# Fitting a nanobody to the loops and helices of a DUF655 protein

The site on this DUF655 domain-containing protein posed a mixed chemical problem. Its loops presented hydrophobic side chains and exposed backbone, while the neighbouring helices carried lysines, carboxylates and amides. A binder covering such a surface has to bury the nonpolar parts while replacing the hydrogen bonds that the polar parts would otherwise make with water. Every structure and outcome described here was computed, and none was measured.

Target sequence: MMSGFIKKRFYYEEFAIILSYNIPQKFIKEKRQQLYFPRLKEVYSQAIGKDYYTLLEIVSDPTIVLQKGETVYIGKGSPKVKRVSARLIYDELSDDAKLFLDEALRRLVKENEKKFVDFFNNAGPLSPRAHALEMLPRIGKKTVEKILFERNIKFFESYEDIKKRAGISNLEDIIFERLKIEVTSKEKLNFYLFAKGVQNTIEERTSI

Starting nanobody (VHH) sequence: EVQLVESGGGLVQAGGSLRLSCVASGIDISSDTLAWYRQPPGNERDWVATITGSSTYYADSVKGRFTVSRDNAKNTLYLQMNSLEPEDTATYYCWDLDDNIWGQGTLVTVSS

Computed backbone of the complex, before any changes:
Amino acid sequence: MMSGFIKKRFYYEEFAIILSYNIPQKFIKEKRQQLYFPRLKEVYSQAIGKDYYTLLEIVSDPTIVLQKGETVYIGKGSPKVKRVSARLIYDELSDDAKLFLDEALRRLVKENEKKFVDFFNNAGPLSPRAHALEMLPRIGKKTVEKILFERNIKFFESYEDIKKRAGISNLEDIIFERLKIEVTSKEKLNFYLFAKGVQNTIEERTSI
Amino acid sequence: EVQLVESGGGLVQAGGSLRLSCVASGIDISSDTLAWYRQPPGNERDWVATITGSSTYYADSVKGRFTVSRDNAKNTLYLQMNSLEPEDTATYYCWDLDDNIWGQGTLVTVSS
């Protein structure tokens, strides 16, 4: 996303990874009351947004085949996606989509290195009892102290730099585990570090 | 350009009140996790308050005196500071966790 563009209100996804193509009717969320005719040939798929981890229902023409694991453009003028028809919560994913989710999340952790490195460089305390970094699994106070010490000397440049200077050998797994908790939790979490799209979906469903 | 700009700092007598503003441009912060920090002269940056969804959290040193809130129509985060004490003297910064953006700060000086 270029710095000269204004992001309005919601964290819109431009790209998504296909989790499941041509989902069974029982998982389709789009309302069809007024469309008794012609929609019967549209194909519904489930995907995860690349930037904010939003779980999505997307619609394509029957002549378009989307492959599991394929990254597709979902913005205006998409050649493969007719529209985004719903934002989903984890429990609304098909079984096929749930089975692929781990692989998709691991890819996104690998591909989004800059965003996660920036989190390590800038994160601070969020409550009296917790630094944002402590919300990562298996990251305790000693490791947070090491991270803070090292980043104060020089900002981290990469996953490898964090692993080396903070002594965190399984960094990508740790990030994946937290992201999975955020995407799959049935209850609203007190804090979302990464999955803003999921947080927004849950909040809209429960807004008073 | 995406940025956060703090304002509302200044000189105030002990026991007084100030309201700090953090105005966002280029992004919509209405659903973001946002926090206030402060840096006393010659000291490290300390956490003050956080707002996420409908929940708020406060450092013990400011609980009961400070209130964090937001106005979605104005795309603005607020910190209402009451019963100010000289130890509240600091540069106050806002941070947006979701966009990982800091403001440049506004100075608050509390005279005894």

Residues are numbered sequentially along each chain, without an antibody numbering scheme. Each variant was made from the best design so far, called the parent, and compared with it.

In the starting model, the binder's framework residues Y37 and W47, together with T50 in CDR2, held the target loop from G124 to P128. The binder's T52 and Y57 lay against target F191. CDR3 reached target F119, L193 and K196, while CDR1 ran from target K8 and R9 across to K196 and N200.

## Contacts across the three CDRs

The variant combining D28N and T52Q was predicted to bind more weakly. In the parent, binder D28 rested against target K8 and R9 and hydrogen-bonded to the R9 backbone, while binder T52 touched target F191. The variant could not be placed reliably on the target, so its contacts were unknown. Removing a negative charge beside basic residues may have hurt, but so may the longer side chain at position 52.

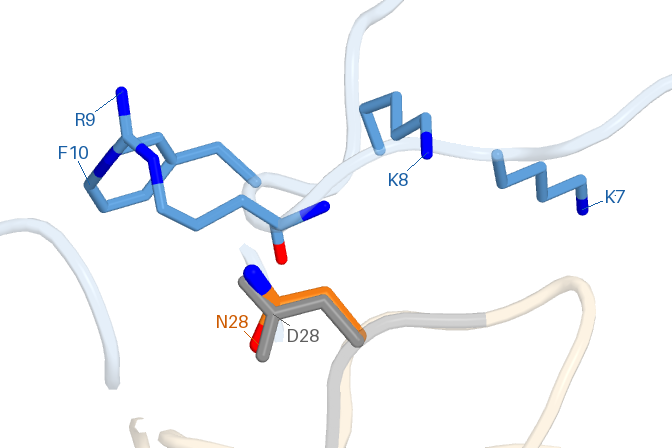
D28N near target K7, K8, R9 and F10, with the variant laid onto the parent's pose and the old side chain in gray, the new one in orange and target residues in blue. Each close-up shows one of several predicted models, with close polar atoms joined by dashes; the text goes by what most predictions agree on, which may be fewer bonds.

Making T33F and L97W together was predicted to be deleterious. Binder T33 had only grazed target L126, F191, K196 and Q199, whereas binder L97 sat against target F119 and L193. No dependable binding geometry emerged. Aromatic rings often suit hydrophobic neighbours, but one or both may have needed more room than this site offered.

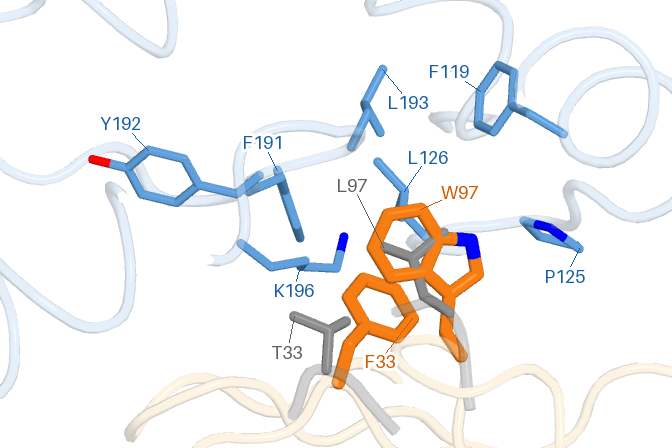
L97W and T33F among target F119, L126, F191, Y192 and L193.

S55T with N100D was predicted to weaken binding. Binder S55 had no steady partner, but binder N100 hydrogen-bonded to the backbone of target D118 and lay against N122. The variant's position was uncertain. One plausible cause was the aspartate, which lacks asparagine's hydrogen-bond donor and would bring a negative charge near target D118.

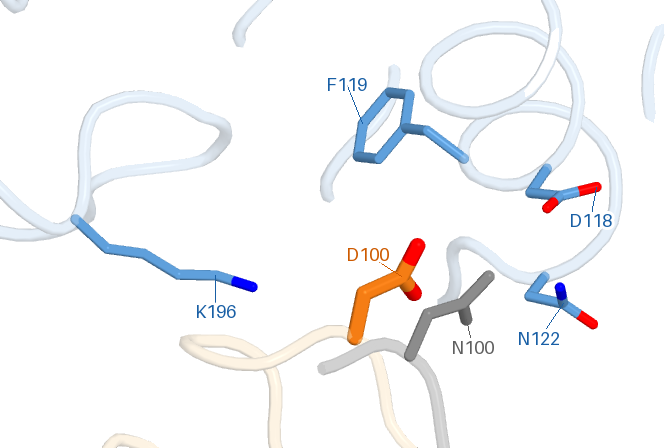
N100D beside target D118, F119, N122 and K196.

A variant carrying Y57I and W95Y was predicted to bind more weakly. The parent's Y57 covered target S127 and F191, and its W95 met target A123 and L126. Both changes made these side chains smaller, which could have reduced the buried surface, although no trustworthy model of the complex was available to confirm this.

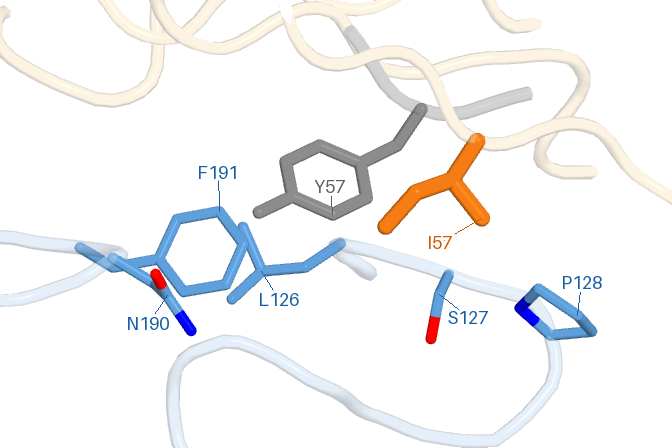
Y57I with target L126, S127, P128, N190 and F191.

The pair T33Y and T50V was predicted to be deleterious. Binder T50 had both touched target L126 and hydrogen-bonded to its backbone. Valine has nearly the shape of threonine but no hydroxyl to make such a bond, and tyrosine added considerable bulk at the lightly engaged binder position 33. Either could explain why the variant found no well-defined placement.

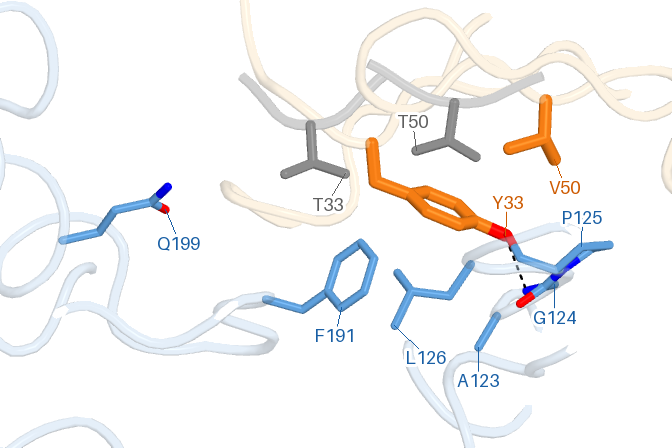
T33Y and T50V near target P125, L126, F191 and Q199.

S31N combined with Y57K was predicted to weaken binding. In the parent, binder S31 hydrogen-bonded to target N200 and, through its own backbone, to K196. Lysine at binder position 57 replaced the ring lying on target S127 and F191 with a flexible, charged chain. That seemed a poor match for a phenylalanine, but the modelled complex was too uncertain to show what either change did.

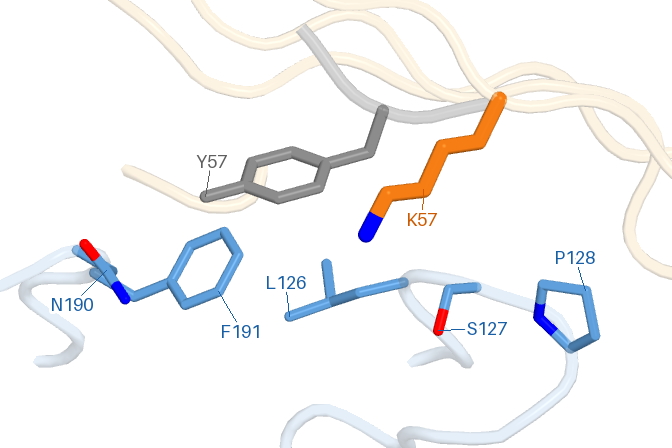
Y57K beside target S127, P128 and F191.

With D28T and N100D, the nanobody was predicted to bind more weakly. The changes removed the binder's carboxylate beside target K8 and R9 and introduced one near target D118. Both moves looked electrostatically unfavorable, though the new contacts could not be established. N100D had now appeared in two weaker variants, each time with a companion, so its own effect remained unresolved.

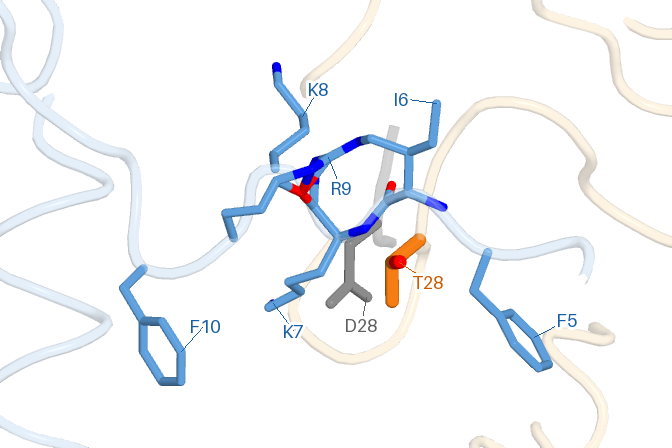
D28T alongside the target segment from F5 to F10.

G26P together with T52N was predicted to be deleterious. Binder G26 had only brushed target I6 and K7, and binder T52 had leaned on target F191. Proline restricts a backbone that glycine leaves flexible, while asparagine lacks the methyl group that threonine can offer to a ring. Without a reliable bound structure, both explanations stayed tentative.

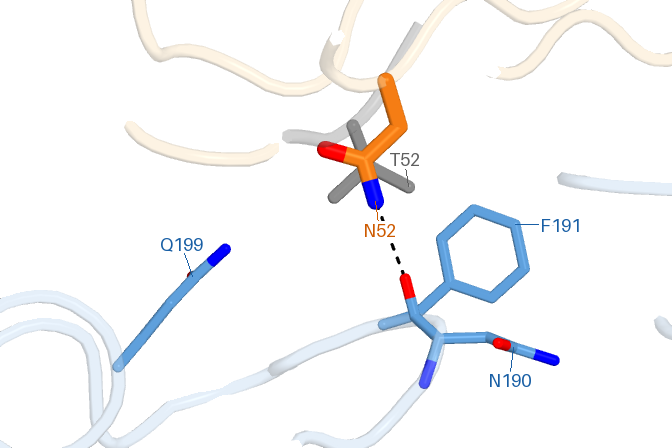
T52N near target N190, F191 and Q199.

Y57T, made alone, was predicted to weaken binding. The variant had no convincing placement, and here a single change was responsible. Threonine kept a hydroxyl but probably could not span target S127 and F191 as tyrosine had. A need for the broad ring would also fit the earlier isoleucine and lysine variants. The starting design remained the parent.

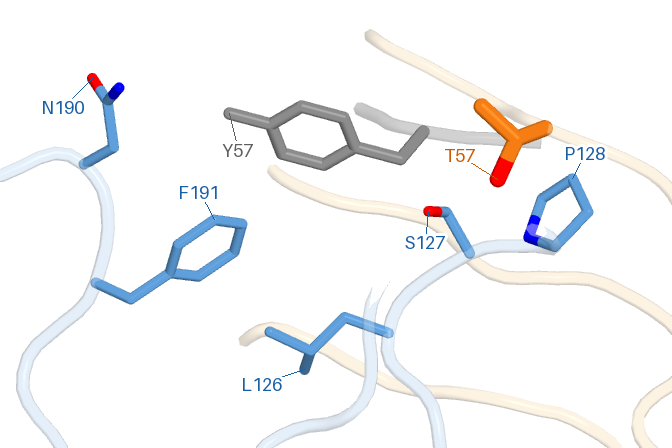
Y57T with target S127, F191 and their neighbours.

## CDR3 and the surface around target F119 and K196

D98Y, made alone, was predicted to strengthen binding. Binder D98 had formed a salt bridge with target K196. The tyrosine gave that up but stayed against K196 and also reached target F194. Elsewhere, the backbone hydrogen bond from binder S31 moved from target K196 to Q199.

An exposed salt bridge often contributes little, because both charges are already well solvated by water. A ring lying against a phenylalanine and the hydrocarbon portion of a lysine may have been worth more here. This variant became the parent.

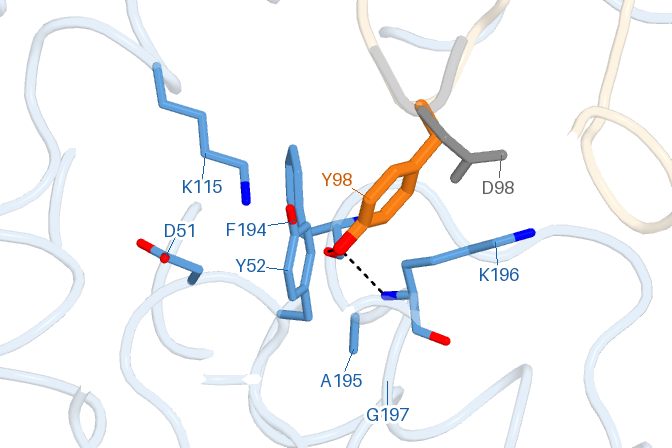
D98Y near target Y52, K115, F194 and K196.

The variant with Y98Q and N100H was predicted to bind much more tightly. Binder Q98 kept the contacts with target F194 and K196 and added hydrogen bonds to Q199 and the backbone of Y192. Binder N100 had touched only target N122 in this parent, whereas H100 lay against target K115, D118 and F119 and hydrogen-bonded to the K115 backbone.

The effects spread beyond these positions. Binder T52 gained a hydrogen bond to target Q199, binder S31 settled against target N200, and binder L97 reached target L126, although binder T33 drew away from target F191. Histidine's flat, polar ring plausibly suited a patch that was both aromatic and charged, but the gain belonged to the pair of changes. Both were carried forward.

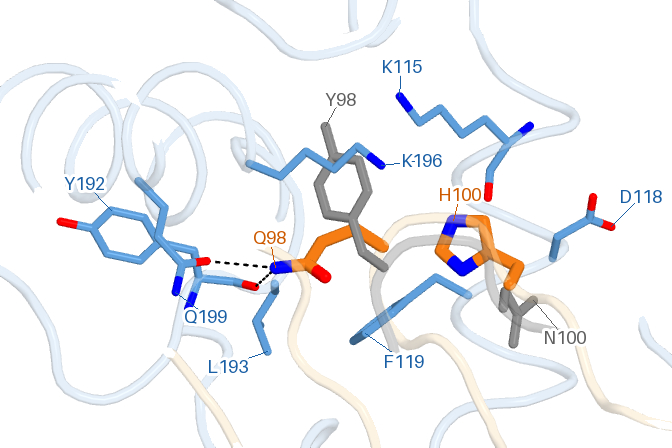
Y98Q and N100H among target K115, D118, F119, Y192, K196 and Q199.

The single change L97F was predicted to be strongly deleterious. The parent's leucine nestled among target F119, L126 and L193, and with phenylalanine the complex could no longer be modelled with confidence. Since both side chains are hydrophobic, shape was the likelier problem. A space fitted to leucine may not accept a rigid ring, which would also agree with the earlier variant containing L97W.

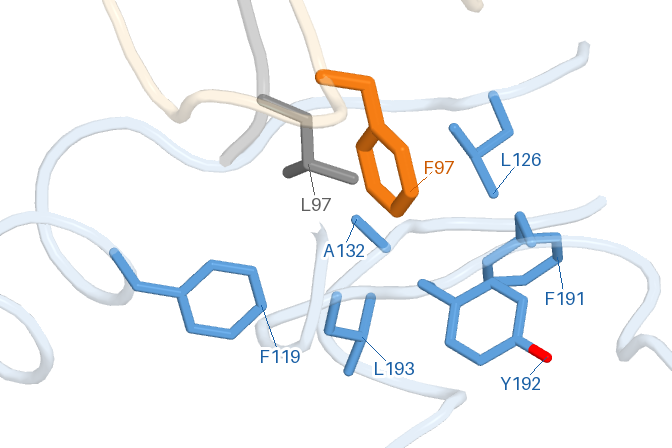
L97F surrounded by target F119, L126, A132, F191, Y192 and L193.

## CDR2, CDR1 and the target stretch from N190 to E204

T52W with Y57D was predicted to weaken binding greatly. Binder W52 kept contact with target F191 and both touched and hydrogen-bonded to N190, but lost threonine's bond to Q199. Binder D57 still met target S127 but no longer reached F191.

Elsewhere, binder T33, W95 and Q98 gained contacts with target F191, L126 and Y192, respectively. However, binder Q98 left target F194, and binder H100 lost its bond to the target K115 backbone. The new contacts apparently did not make up for those lost. Removing the ring at position 57 had already been costly alone, so the tryptophan's share was unclear.

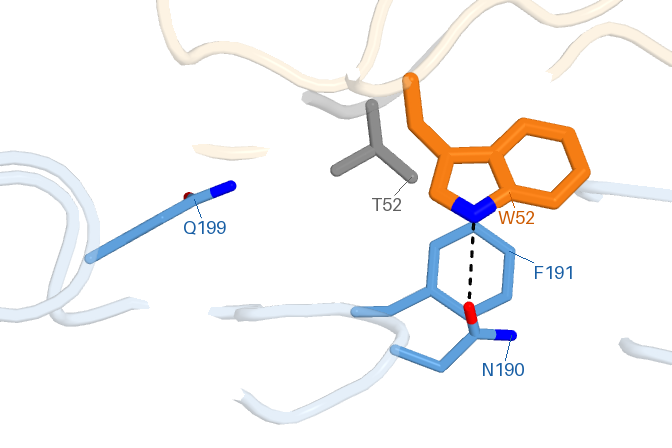
T52W beside target N190, F191 and Q199.

The variant carrying D28E and G53A was predicted to bind more weakly. In this parent, binder D28 formed a salt bridge with target K8, touched Y12 and used its backbone to hydrogen-bond to K196. Glutamate instead only lay against target R9, suggesting that the same charge on a longer side chain did not preserve the geometry.

Binder A53, like the glycine, made only glancing contact near target Q199 and E203. Binder T33 regained target F191, but binder S31, T52 and Q98 lost their respective packing with target N200, hydrogen bond to Q199 and contact with F194. Either change could have caused these shifts.

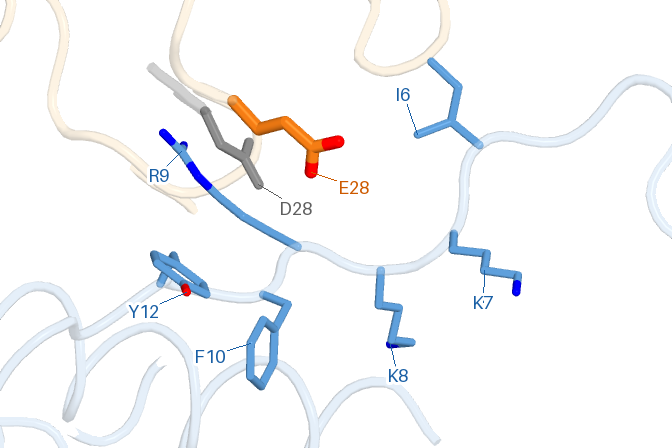
D28E near target K8, R9 and Y12.

On its own, T33W was predicted to be strongly deleterious. Binder T33 had sat just within reach of target L126, F191, Y192 and Q199, and the tryptophan variant yielded no credible bound arrangement. Together with the variants containing phenylalanine and tyrosine here, this suggested a narrow space. A residue that makes little contact does not necessarily have room to grow.

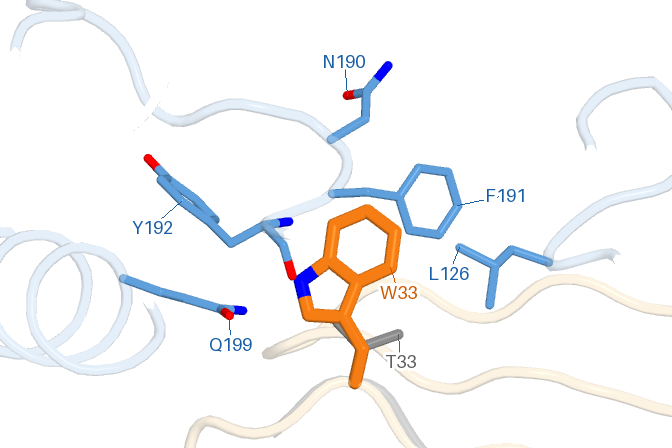
T33W, with the variant laid onto the parent's pose, among target L126, F191, Y192 and Q199.

S31G was predicted to be neutral. Binder S31 had touched target N200 and hydrogen-bonded to N200 and E203, while glycine retained only the bond from its backbone to target Q199. The serine's side-chain bonds therefore seemed to add little, perhaps because water could satisfy the same groups equally well. The parent was kept.

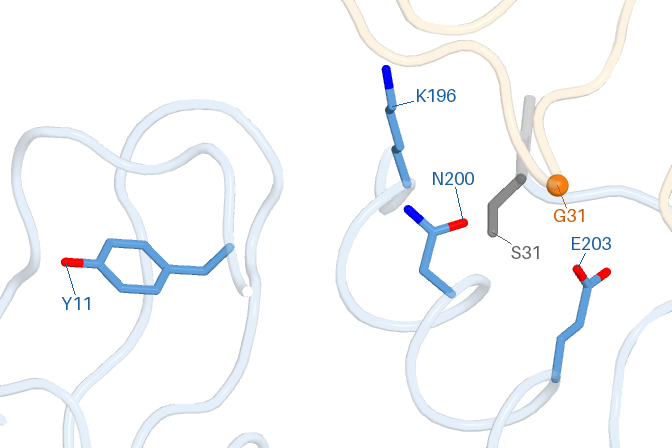
S31G near target Y11, K196, N200 and E203.

S31Y together with Q98Y was predicted to be beneficial. Binder Y31 preserved the backbone bond to target Q199 and exchanged serine's side-chain hydrogen bonds for broader contact along target N200, E203 and E204. Binder Y98 retained glutamine's bonds to target Q199 and the Y192 backbone, and it lay against Y192 and L193 as well as F194 and K196. Binder T33 gained contact with target L126 and F191, while binder L97 lost target L126 and binder D99 lost a salt bridge to target K196.

In this setting, tyrosine at position 98 appeared to combine glutamine's polar contacts with a larger buried surface. Its return also cautioned against crediting Y98Q for the earlier gain made alongside N100H. The contributions of the two tyrosines could not be separated, and both were kept.

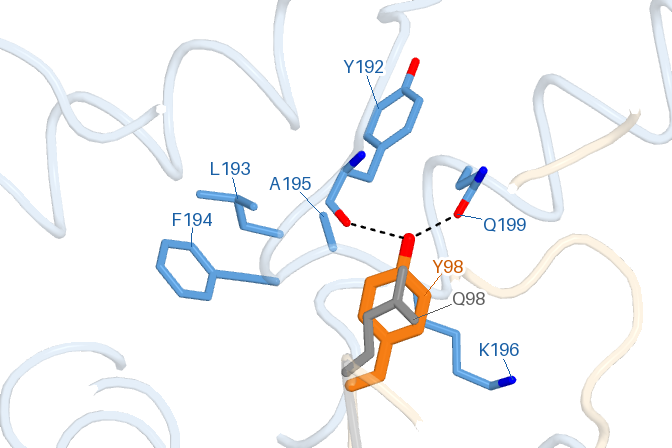
Q98Y beside target Y192, L193, F194, K196 and Q199.

## The whole interface

The best design overall carried S31Y, D98Y and N100H. It was predicted to bind much more tightly than the starting nanobody, and its interface was modelled with confidence.

Final sequence: EVQLVESGGGLVQAGGSLRLSCVASGIDISYDTLAWYRQPPGNERDWVATITGSSTYYADSVKGRFTVSRDNAKNTLYLQMNSLEPEDTATYYCWDLYDHIWGQGTLVTVSS

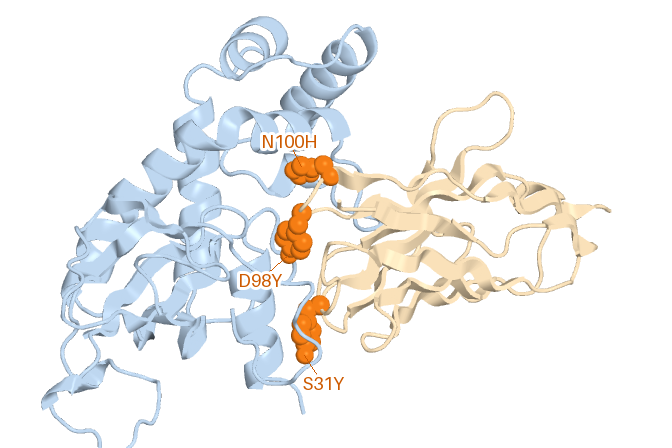
The final complex, with the target in pale blue, the binder in pale orange and the side chains from S31Y, D98Y and N100H as orange spheres.

The predictions favored a CDR3 that paired close packing with hydrogen bonds to the target backbone. This meant leucine at binder position 97 against target F119 and L193, tyrosine at 98 along target Y192 to K196, and histidine at 100 against target K115, D118 and F119. Of the retained changes, only D98Y was shown to help alone.

Around this core, the favored binder kept an aromatic Y57 and small threonines at 33 and 52 against target F191, plus a short acidic D28 beside target K8. Binder position 31 was more permissive, accepting glycine or tyrosine while its backbone bonded to target Q199. Binder Y37, W47, T50 and W95 held the target stretch from N122 to P128, though their individual importance was not isolated.

The predictions argued most clearly against aromatic bulk at binder positions 33 and 97 and against removing the ring at 57. Less directly, through paired changes, they disfavored replacing binder D28 or T52 and placing an aspartate at binder position 100, near target D118.